# Fitting a minibinder to the helical face of HPr

This site on the phosphocarrier protein HPr, from Eubacteriales, posed a problem of mixed chemistry. Exposed hydrophobic side chains lay beside a histidine, an arginine and several serines, so a binder had to cover greasy surface while offering partners to polar groups it took out of water. All structures and outcomes here reflect a computer's prediction of the interface, and none was measured at the bench.

Target sequence: MKQLAVRVQSETGLHARPASQFVTEASRYSSEIKVQKNEKLVNGKSIMGILGLCVNTGDEIIIIAEGEDEAQAIEGINLLFEGGL

Starting minibinder, 93 residues: SSPVDVFRAALREASRELGGRPEAIPDEMVDDVADWIEEVLNAGDGEEADRDRALAITMLRMMISDFDEMADHLKKLDEDKAAARAVIEELEQ

The two are predicted to dock like this:
Amino acid sequence: MKQLAVRVQSETGLHARPASQFVTEASRYSSEIKVQKNEKLVNGKSIMGILGLCVNTGDEIIIIAEGEDEAQAIEGINLLFEGGL
Amino acid sequence: SSPVDVFRAALREASRELGGRPEAIPDEMVDDVADWIEEVLNAGDGEEADRDRALAITMLRMMISDFDEMADHLKKLDEDKAAARAVIEELEQ
Repeated sequence: MKQLAVRVQSETGLHARPASQFVTEASRYSSEIKVQKNEKLVNGKSIMGILGLCVNTGDEIIIIAEGEDEAQAIEGINLLFEGGL
Repeated sequence: SSPVDVFRAALREASRELGGRPEAIPDEMVDDVADWIEEVLNAGDGEEADRDRALAITMLRMMISDFDEMADHLKKLDEDKAAARAVIEELEQ
């Protein structure tokens, strides 16, 4: 299991467009991916789950990956947030 | 009604049926989704517009997949309910 804490920098947080980009990236990996905001934990491969977190600019979230490619999943997701998400 | 208006209403209703589940999204987020799709439909031609159309299609397919998964879960719950009702009938004999 690997974890990544990020602070969301996207101007629209994880609303429709950036949420879609995130879920698309997360879905590339076989690992289970969860996303946590405060007390809410959702499936990172579920677009409805991500939208339901209501992540805004400046929010801190934790990505949790567990599986065969968990290291690659965390790195790919980290690059996505470093790229402006 | 346009297809986006139909989708907006359907997504709002589906989310309200989810209630307090983590996948339930507020009406404001339903509107964000529908508004973004409308923006993509009204975009002109170009590489970025093409990428946005592909991403919106991908998002909609992901939503359909989420709804299919929820529908499968409800089907399994119906089976559990039927089994429980059968046990109730036996106990009441």

The starting binder surrounded the target's M48 with L11, E23, M63, D66 and F67. Its second helix lay along HPr's H15, A16 and R17, while its third ran from R17 past S20 to I47. A script chose the substitutions, all in the binder, and each mutant was compared with the incumbent, the best design up to that point.

## I25L/D32N

Predicted binding was stronger with I25L/D32N, which became the incumbent. In the loop, isoleucine had contacted the target's L51 and G52; leucine bridged M48 and L51, both hydrophobic partners. On helix 2, asparagine kept aspartate's hydrogen bond to HPr H15, nestled against that residue and added a hydrogen bond to the backbone of A16. Either improved fit could have helped.

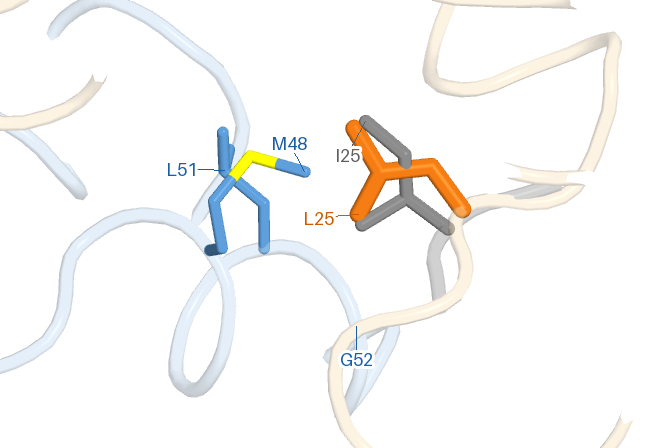
I25L is shown with the old side chain in gray, the new one in orange and the target's M48, L51 and G52 in blue. Each close-up shows one of several predicted models, with close polar atoms joined by dashes; the text goes by what most predictions agree on, which may be fewer bonds.

## S15N/M29E

Computed binding went down sharply with S15N/M29E. Binder position 15 gained only a glancing touch on HPr M48. On helix 2, M29 had covered the target's H15 and L51; glutamate hydrogen-bonded to H15 and met C54 but left L51. The binder's N32 lost H15, and its L11 lost M48. The new polar bond may have displaced more useful contacts.

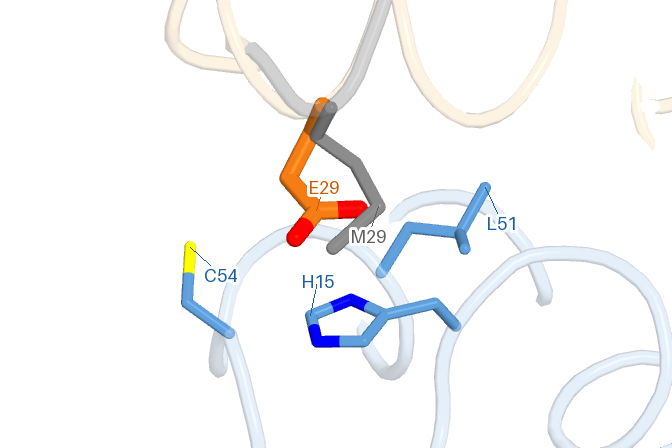
M29E is drawn with the target's H15, L51 and C54.

## T58A/D72E

T58A/D72E left predicted binding essentially unchanged, and the incumbent stayed. Both sites were on helix 3. Threonine had only brushed HPr T24, and alanine brushed S20 and T24, while position 72 made no lasting target contact in either form. Nearby, the binder's L55 gained contacts and M59 lost one.

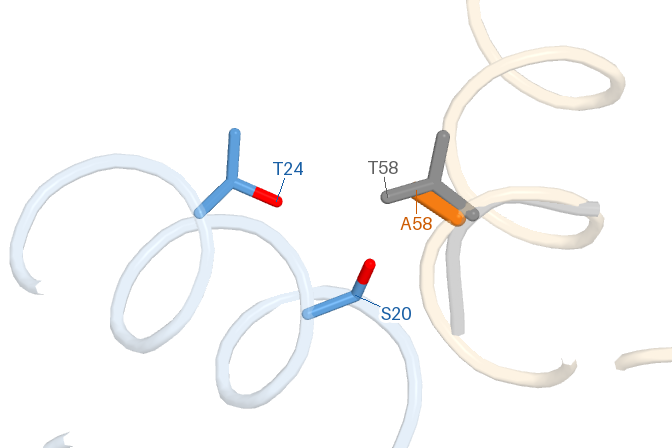
T58A appears beside the target's S20 and T24.

## D5E/T58A

Computed binding held level with D5E/T58A. Position 5, on helix 1, stayed clear of the target, and alanine at 58 grazed HPr T24 just as threonine had. The threonine's hydroxyl apparently contributed little.

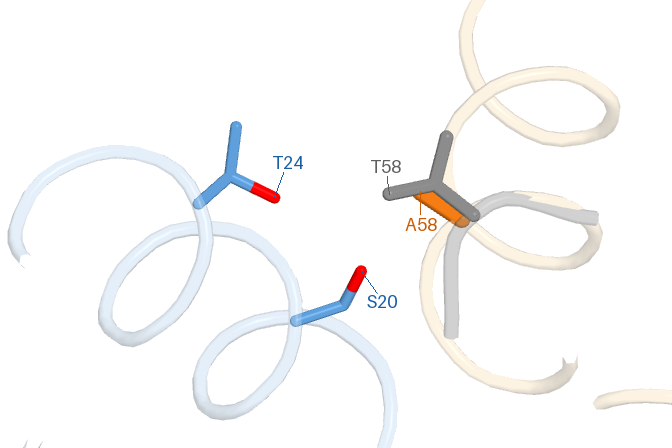
T58A is shown near the target's S20 and T24.

## D66Y/F67M

The D66Y/F67M mutant was expected to reduce affinity greatly. On helix 3, D66 had hydrogen-bonded to the target's S46 and to the backbone of I47 and M48. A carboxylate suits such a spot, because backbone NH groups at the start of a helix lack partners within it. Tyrosine kept only contact with M48, and methionine at 67 lost phenylalanine's hold on that same residue. Both losses plausibly mattered.

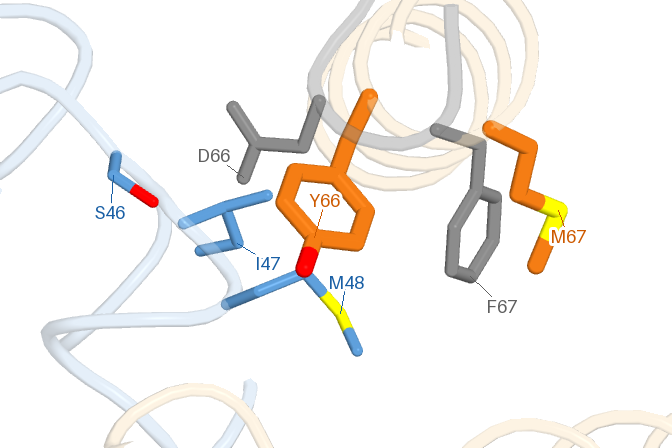
D66Y and F67M are shown with the target's S46, I47 and M48.

## N32Y/L55M

Predicted binding was weaker with N32Y/L55M. Tyrosine rested against HPr's H15 and A16 but made neither of asparagine's hydrogen bonds. On helix 3, methionine kept leucine's contacts with the target's S20 and Q21 and also reached R17, while the binder's M59 slipped off S20. The added surface seemingly did not repay the lost bonds.

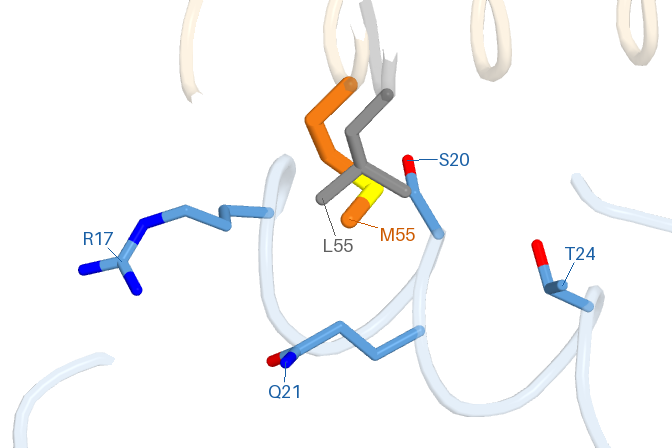
L55M is drawn with the target's R17, S20, Q21 and T24.

## G20D/E92Q

G20D/E92Q was expected to enhance affinity greatly and became the new incumbent, retaining I25L/D32N. Neither loop position 20 nor position 92 on helix 4 engaged the target consistently, before or after, so contacts did not explain the gain. Replacing a flexible glycine might have steadied the loop leading to the binder's E23 and L25, but that is conjecture, and neither substitution was tried alone.

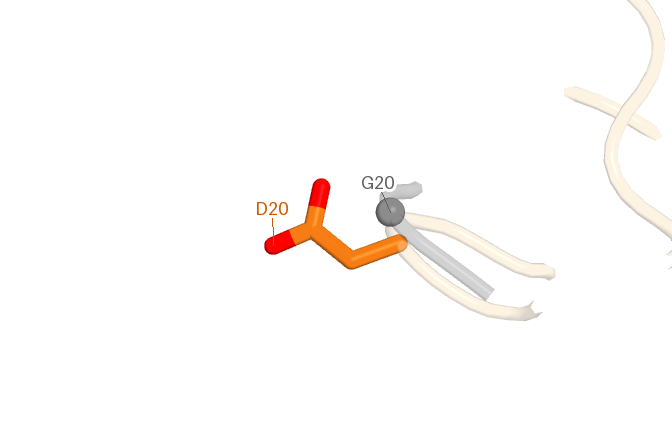
G20D is shown with no target residue near enough to draw.

## T58A/L77V

T58A/L77V made no appreciable difference to computed binding. Alanine at 58 skimmed HPr's S20 and T24, and position 77 on helix 4 remained outside the interface. The binder's M59 traded the target's S20 for A16, among other small rearrangements.

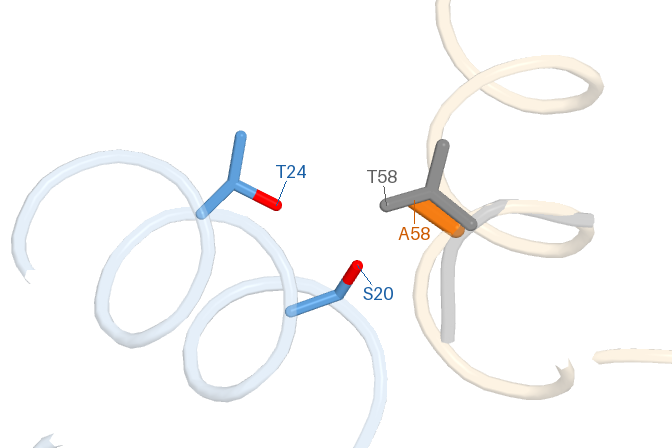
T58A is pictured with the target's S20 and T24.

## E23W/D52Q

Predicted binding was far weaker with E23W/D52Q. Tryptophan lay against HPr M48, as the loop glutamate had, but the binder's L11 lost that residue. On helix 3, glutamine turned D52's salt bridge with the target's R17 into a hydrogen bond lacking the charge pairing. Either loop crowding or the lost charges could have been responsible.

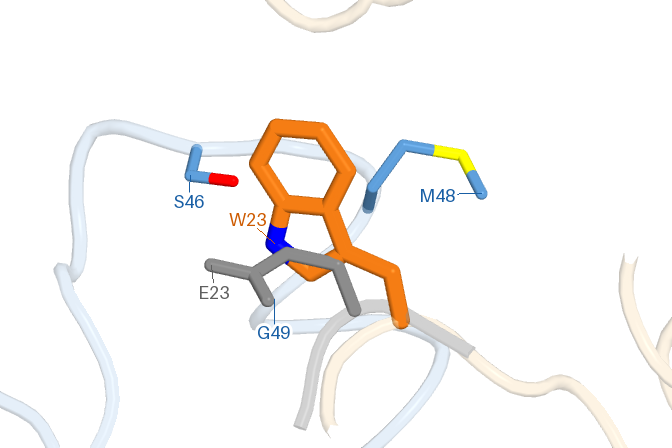
E23W is shown beside the target's S46, M48 and G49.

## L11W/E23N

Computed binding fell steeply with L11W/E23N. Both new side chains still met the target's M48, so the contacts offered no clear explanation. Tryptophan may have been too bulky for its place on helix 1, or the shorter, neutral asparagine a poor stand-in for glutamate.

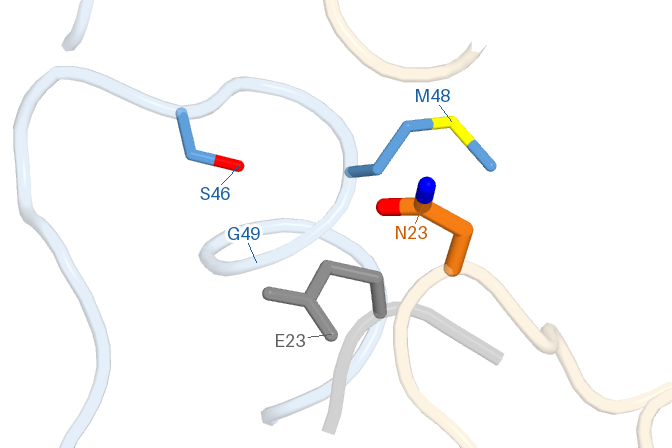
E23N is drawn with the target's S46, M48 and G49.

## A24R/W36F

With A24R/W36F, predicted binding stayed about the same, and the incumbent was kept. Loop position 24 only grazed HPr G52 in either form. On helix 2, phenylalanine covered the target's A16 and R17 as tryptophan had, suggesting that a smaller aromatic ring sufficed.

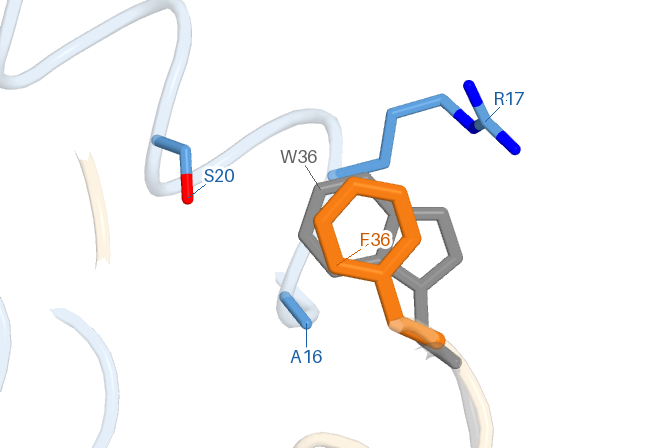
W36F appears with the target's A16, R17 and S20.

## E23Q/M70P

E23Q/M70P was expected to reduce affinity severely. Glutamine kept glutamate's contact with HPr M48 and added G49, but gave up the charge. The incumbent's M70 also touched M48, and proline did not. Proline lacks a backbone NH and may have distorted helix 3, so the loss could not be pinned on position 23.

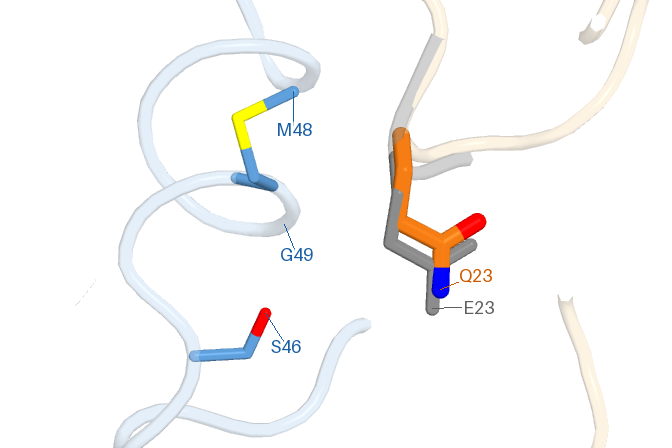
E23Q is shown near the target's S46, M48 and G49.

## L55N/M59L

Computed binding went down with L55N/M59L. Leucine at 59 preserved methionine's contacts with HPr's S20 and I47 and added A16. Asparagine at 55, however, merely skimmed the target's R17 and S20, where leucine had sat against S20 and Q21. The binder's N32 also lost its hydrogen bond to the A16 backbone. Poorer coverage at 55 was one plausible cause.

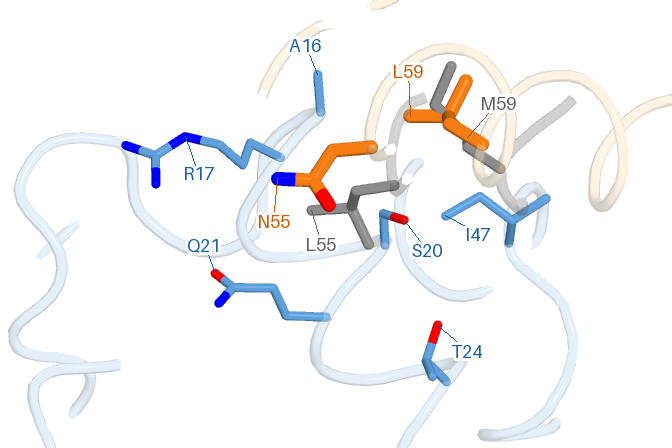
L55N and M59L are drawn with target residues including A16, S20, Q21 and I47.

## E23G/F67Y

Predicted binding was much weaker for E23G/F67Y. Both original side chains had pressed against the target's M48; their replacements scarcely reached it, and the binder's L11 lost it too. Removing one side chain and adding a polar hydroxyl to another appeared to loosen the enclosure around this methionine.

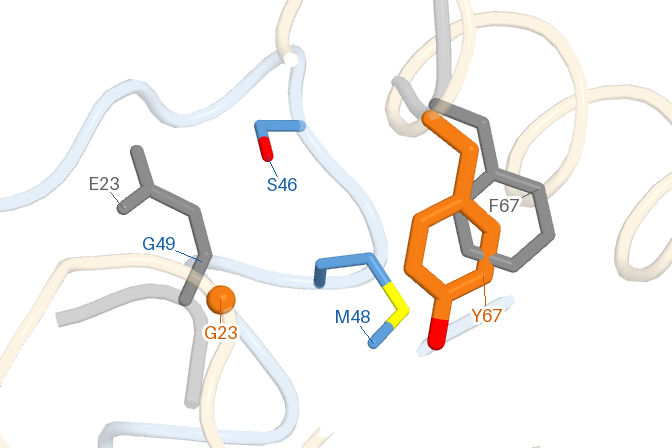
E23G and F67Y are shown with the target's S46, M48 and G49.

## D5E/L25I

Computed binding was effectively unmoved by D5E/L25I. Position 5 stayed away from the target. The restored isoleucine reached HPr's M48 and L51 just as leucine did, although the binder's L11 lost M48. Either branched hydrophobe seemed adequate, hinting that D32N mattered more in the first mutant, though the background now differed.

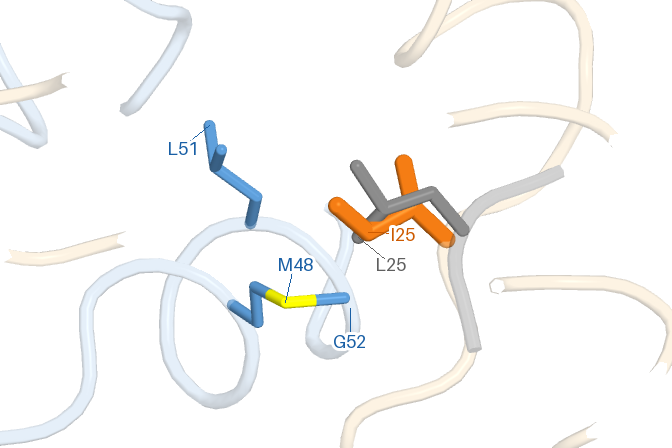
L25I is pictured with the target's M48, L51 and G52.

## W36E/F67Y

W36E/F67Y sent computed binding down heavily. The binder adopted a different pose, in which glutamate at 36 abandoned tryptophan's place over HPr's A16 and R17. It instead hydrogen-bonded to the target's S46 and the I47 and M48 backbone, as D66 did in the incumbent. Tyrosine at 67 lost M48. That backbone site evidently attracted carboxylates, and a second candidate may have competed for it.

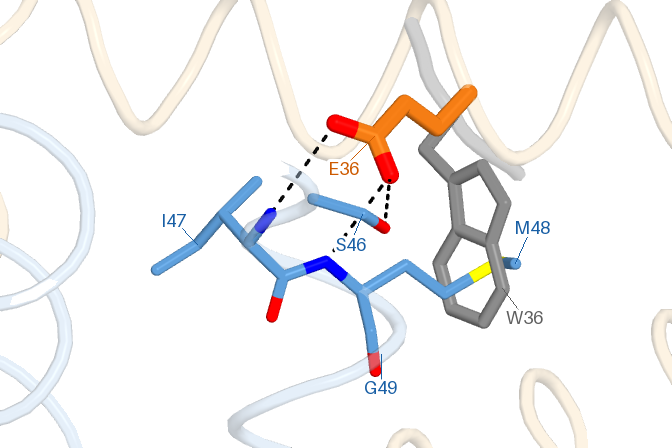
W36E is shown with the target's S46, I47, M48 and G49, with the old binder laid onto the new pose.

## E23H/M29H

A large reduction in affinity was expected for E23H/M29H. Histidine at 23 still touched HPr M48, but the binder's L11 no longer did. At 29, histidine kept the target's C54 and hydrogen-bonded to the L51 backbone, yet lost methionine's packing against H15 and L51. As with glutamate here, a polar bond seemed a poor exchange for nonpolar coverage.

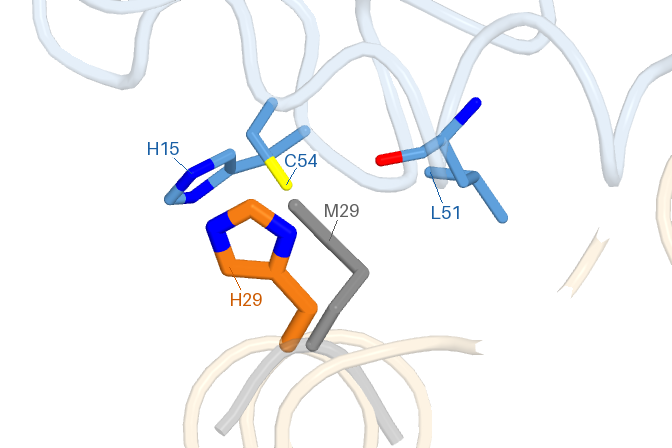
M29H is drawn with the target's H15, L51 and C54.

## A24L/D52L

Predicted binding was far weaker with A24L/D52L. Position 24 lost its faint touch on HPr G52, and neighboring E23 came off M48. Leucine at 52 lay against the target's R17 but could not form aspartate's salt bridge. Since glutamine at 52 had also accompanied a large loss, the negative charge probably mattered.

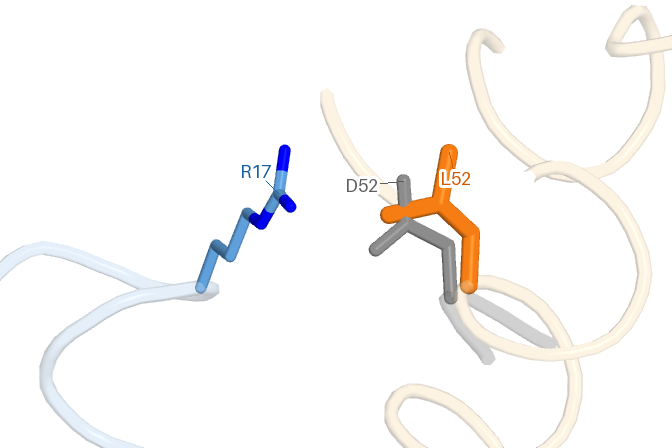
D52L is shown beside the target's R17.

## L25K/W36Y

Computed binding dropped substantially with L25K/W36Y. Tyrosine kept tryptophan's contacts with HPr's A16 and R17, but lysine left leucine's place against M48 and L51 and only brushed C54. The pose shifted, and the binder's L11, E23 and P26 lost their target contacts. A charge on this hydrophobic patch was the likelier cause.

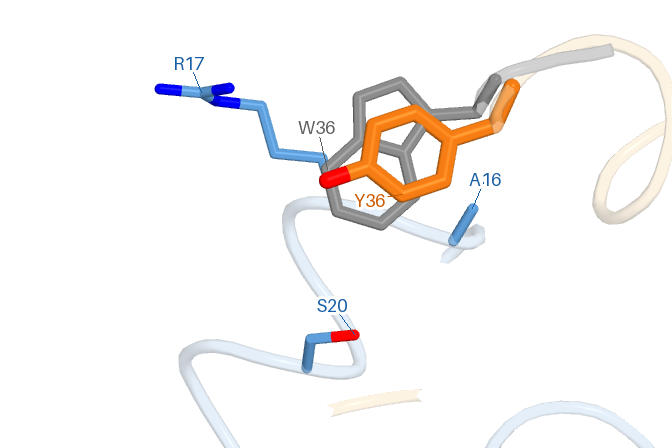
W36Y appears with the target's A16, R17 and S20.

## The final design

The best design overall was G20D/I25L/D32N/E92Q. Its predicted binding was far stronger than that of the starting binder, and its interface was modelled with confidence.

Final sequence: SSPVDVFRAALREASRELGDRPEALPDEMVDNVADWIEEVLNAGDGEEADRDRALAITMLRMMISDFDEMADHLKKLDEDKAAARAVIEELQQ

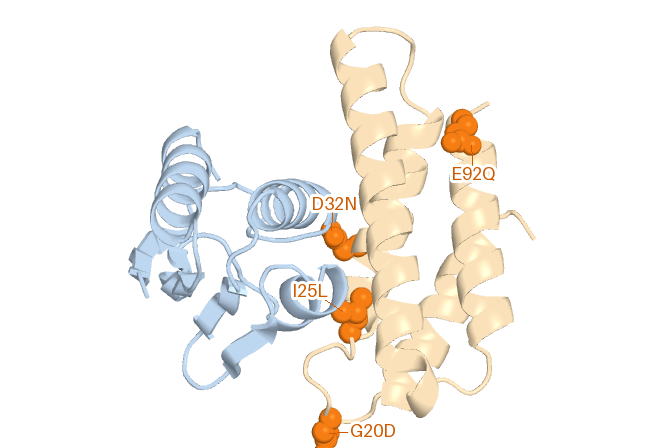
The whole final complex shows the target in pale blue, the binder in pale orange and the side chains that differ from the start as orange spheres.

## What HPr wants from a binder

The predictions favored a close, largely nonpolar enclosure of the target's I47, M48 and L51. The binder supplied it through L11, leucine or isoleucine at 25, M29, V33, F67 and M70, along with M59, M62 and M63, the last two never varied. Binder E23 also bordered M48, and every mutant replacing it had much weaker predicted binding. An aromatic ring at 36 suited HPr's A16 and R17, and leucine at 55 suited S20 and Q21.

The favored polar groups each had a specific partner: binder D66 for the target's S46 and the I47 and M48 backbone, D52 for R17, and N32 for H15 and the A16 backbone. Binder positions 5, 58, 72 and 77 tolerated the modest changes tried, whereas G20D/E92Q was worth keeping despite making no lasting target contact.

The predictions argued against charged or polar replacements at binder positions 25, 29 and 67, glutamate at 36, proline at 70, and removal of the carboxylates at 23, 52 and 66. Because substitutions always came in pairs, these preferences were inferences, firmest where different mutants agreed.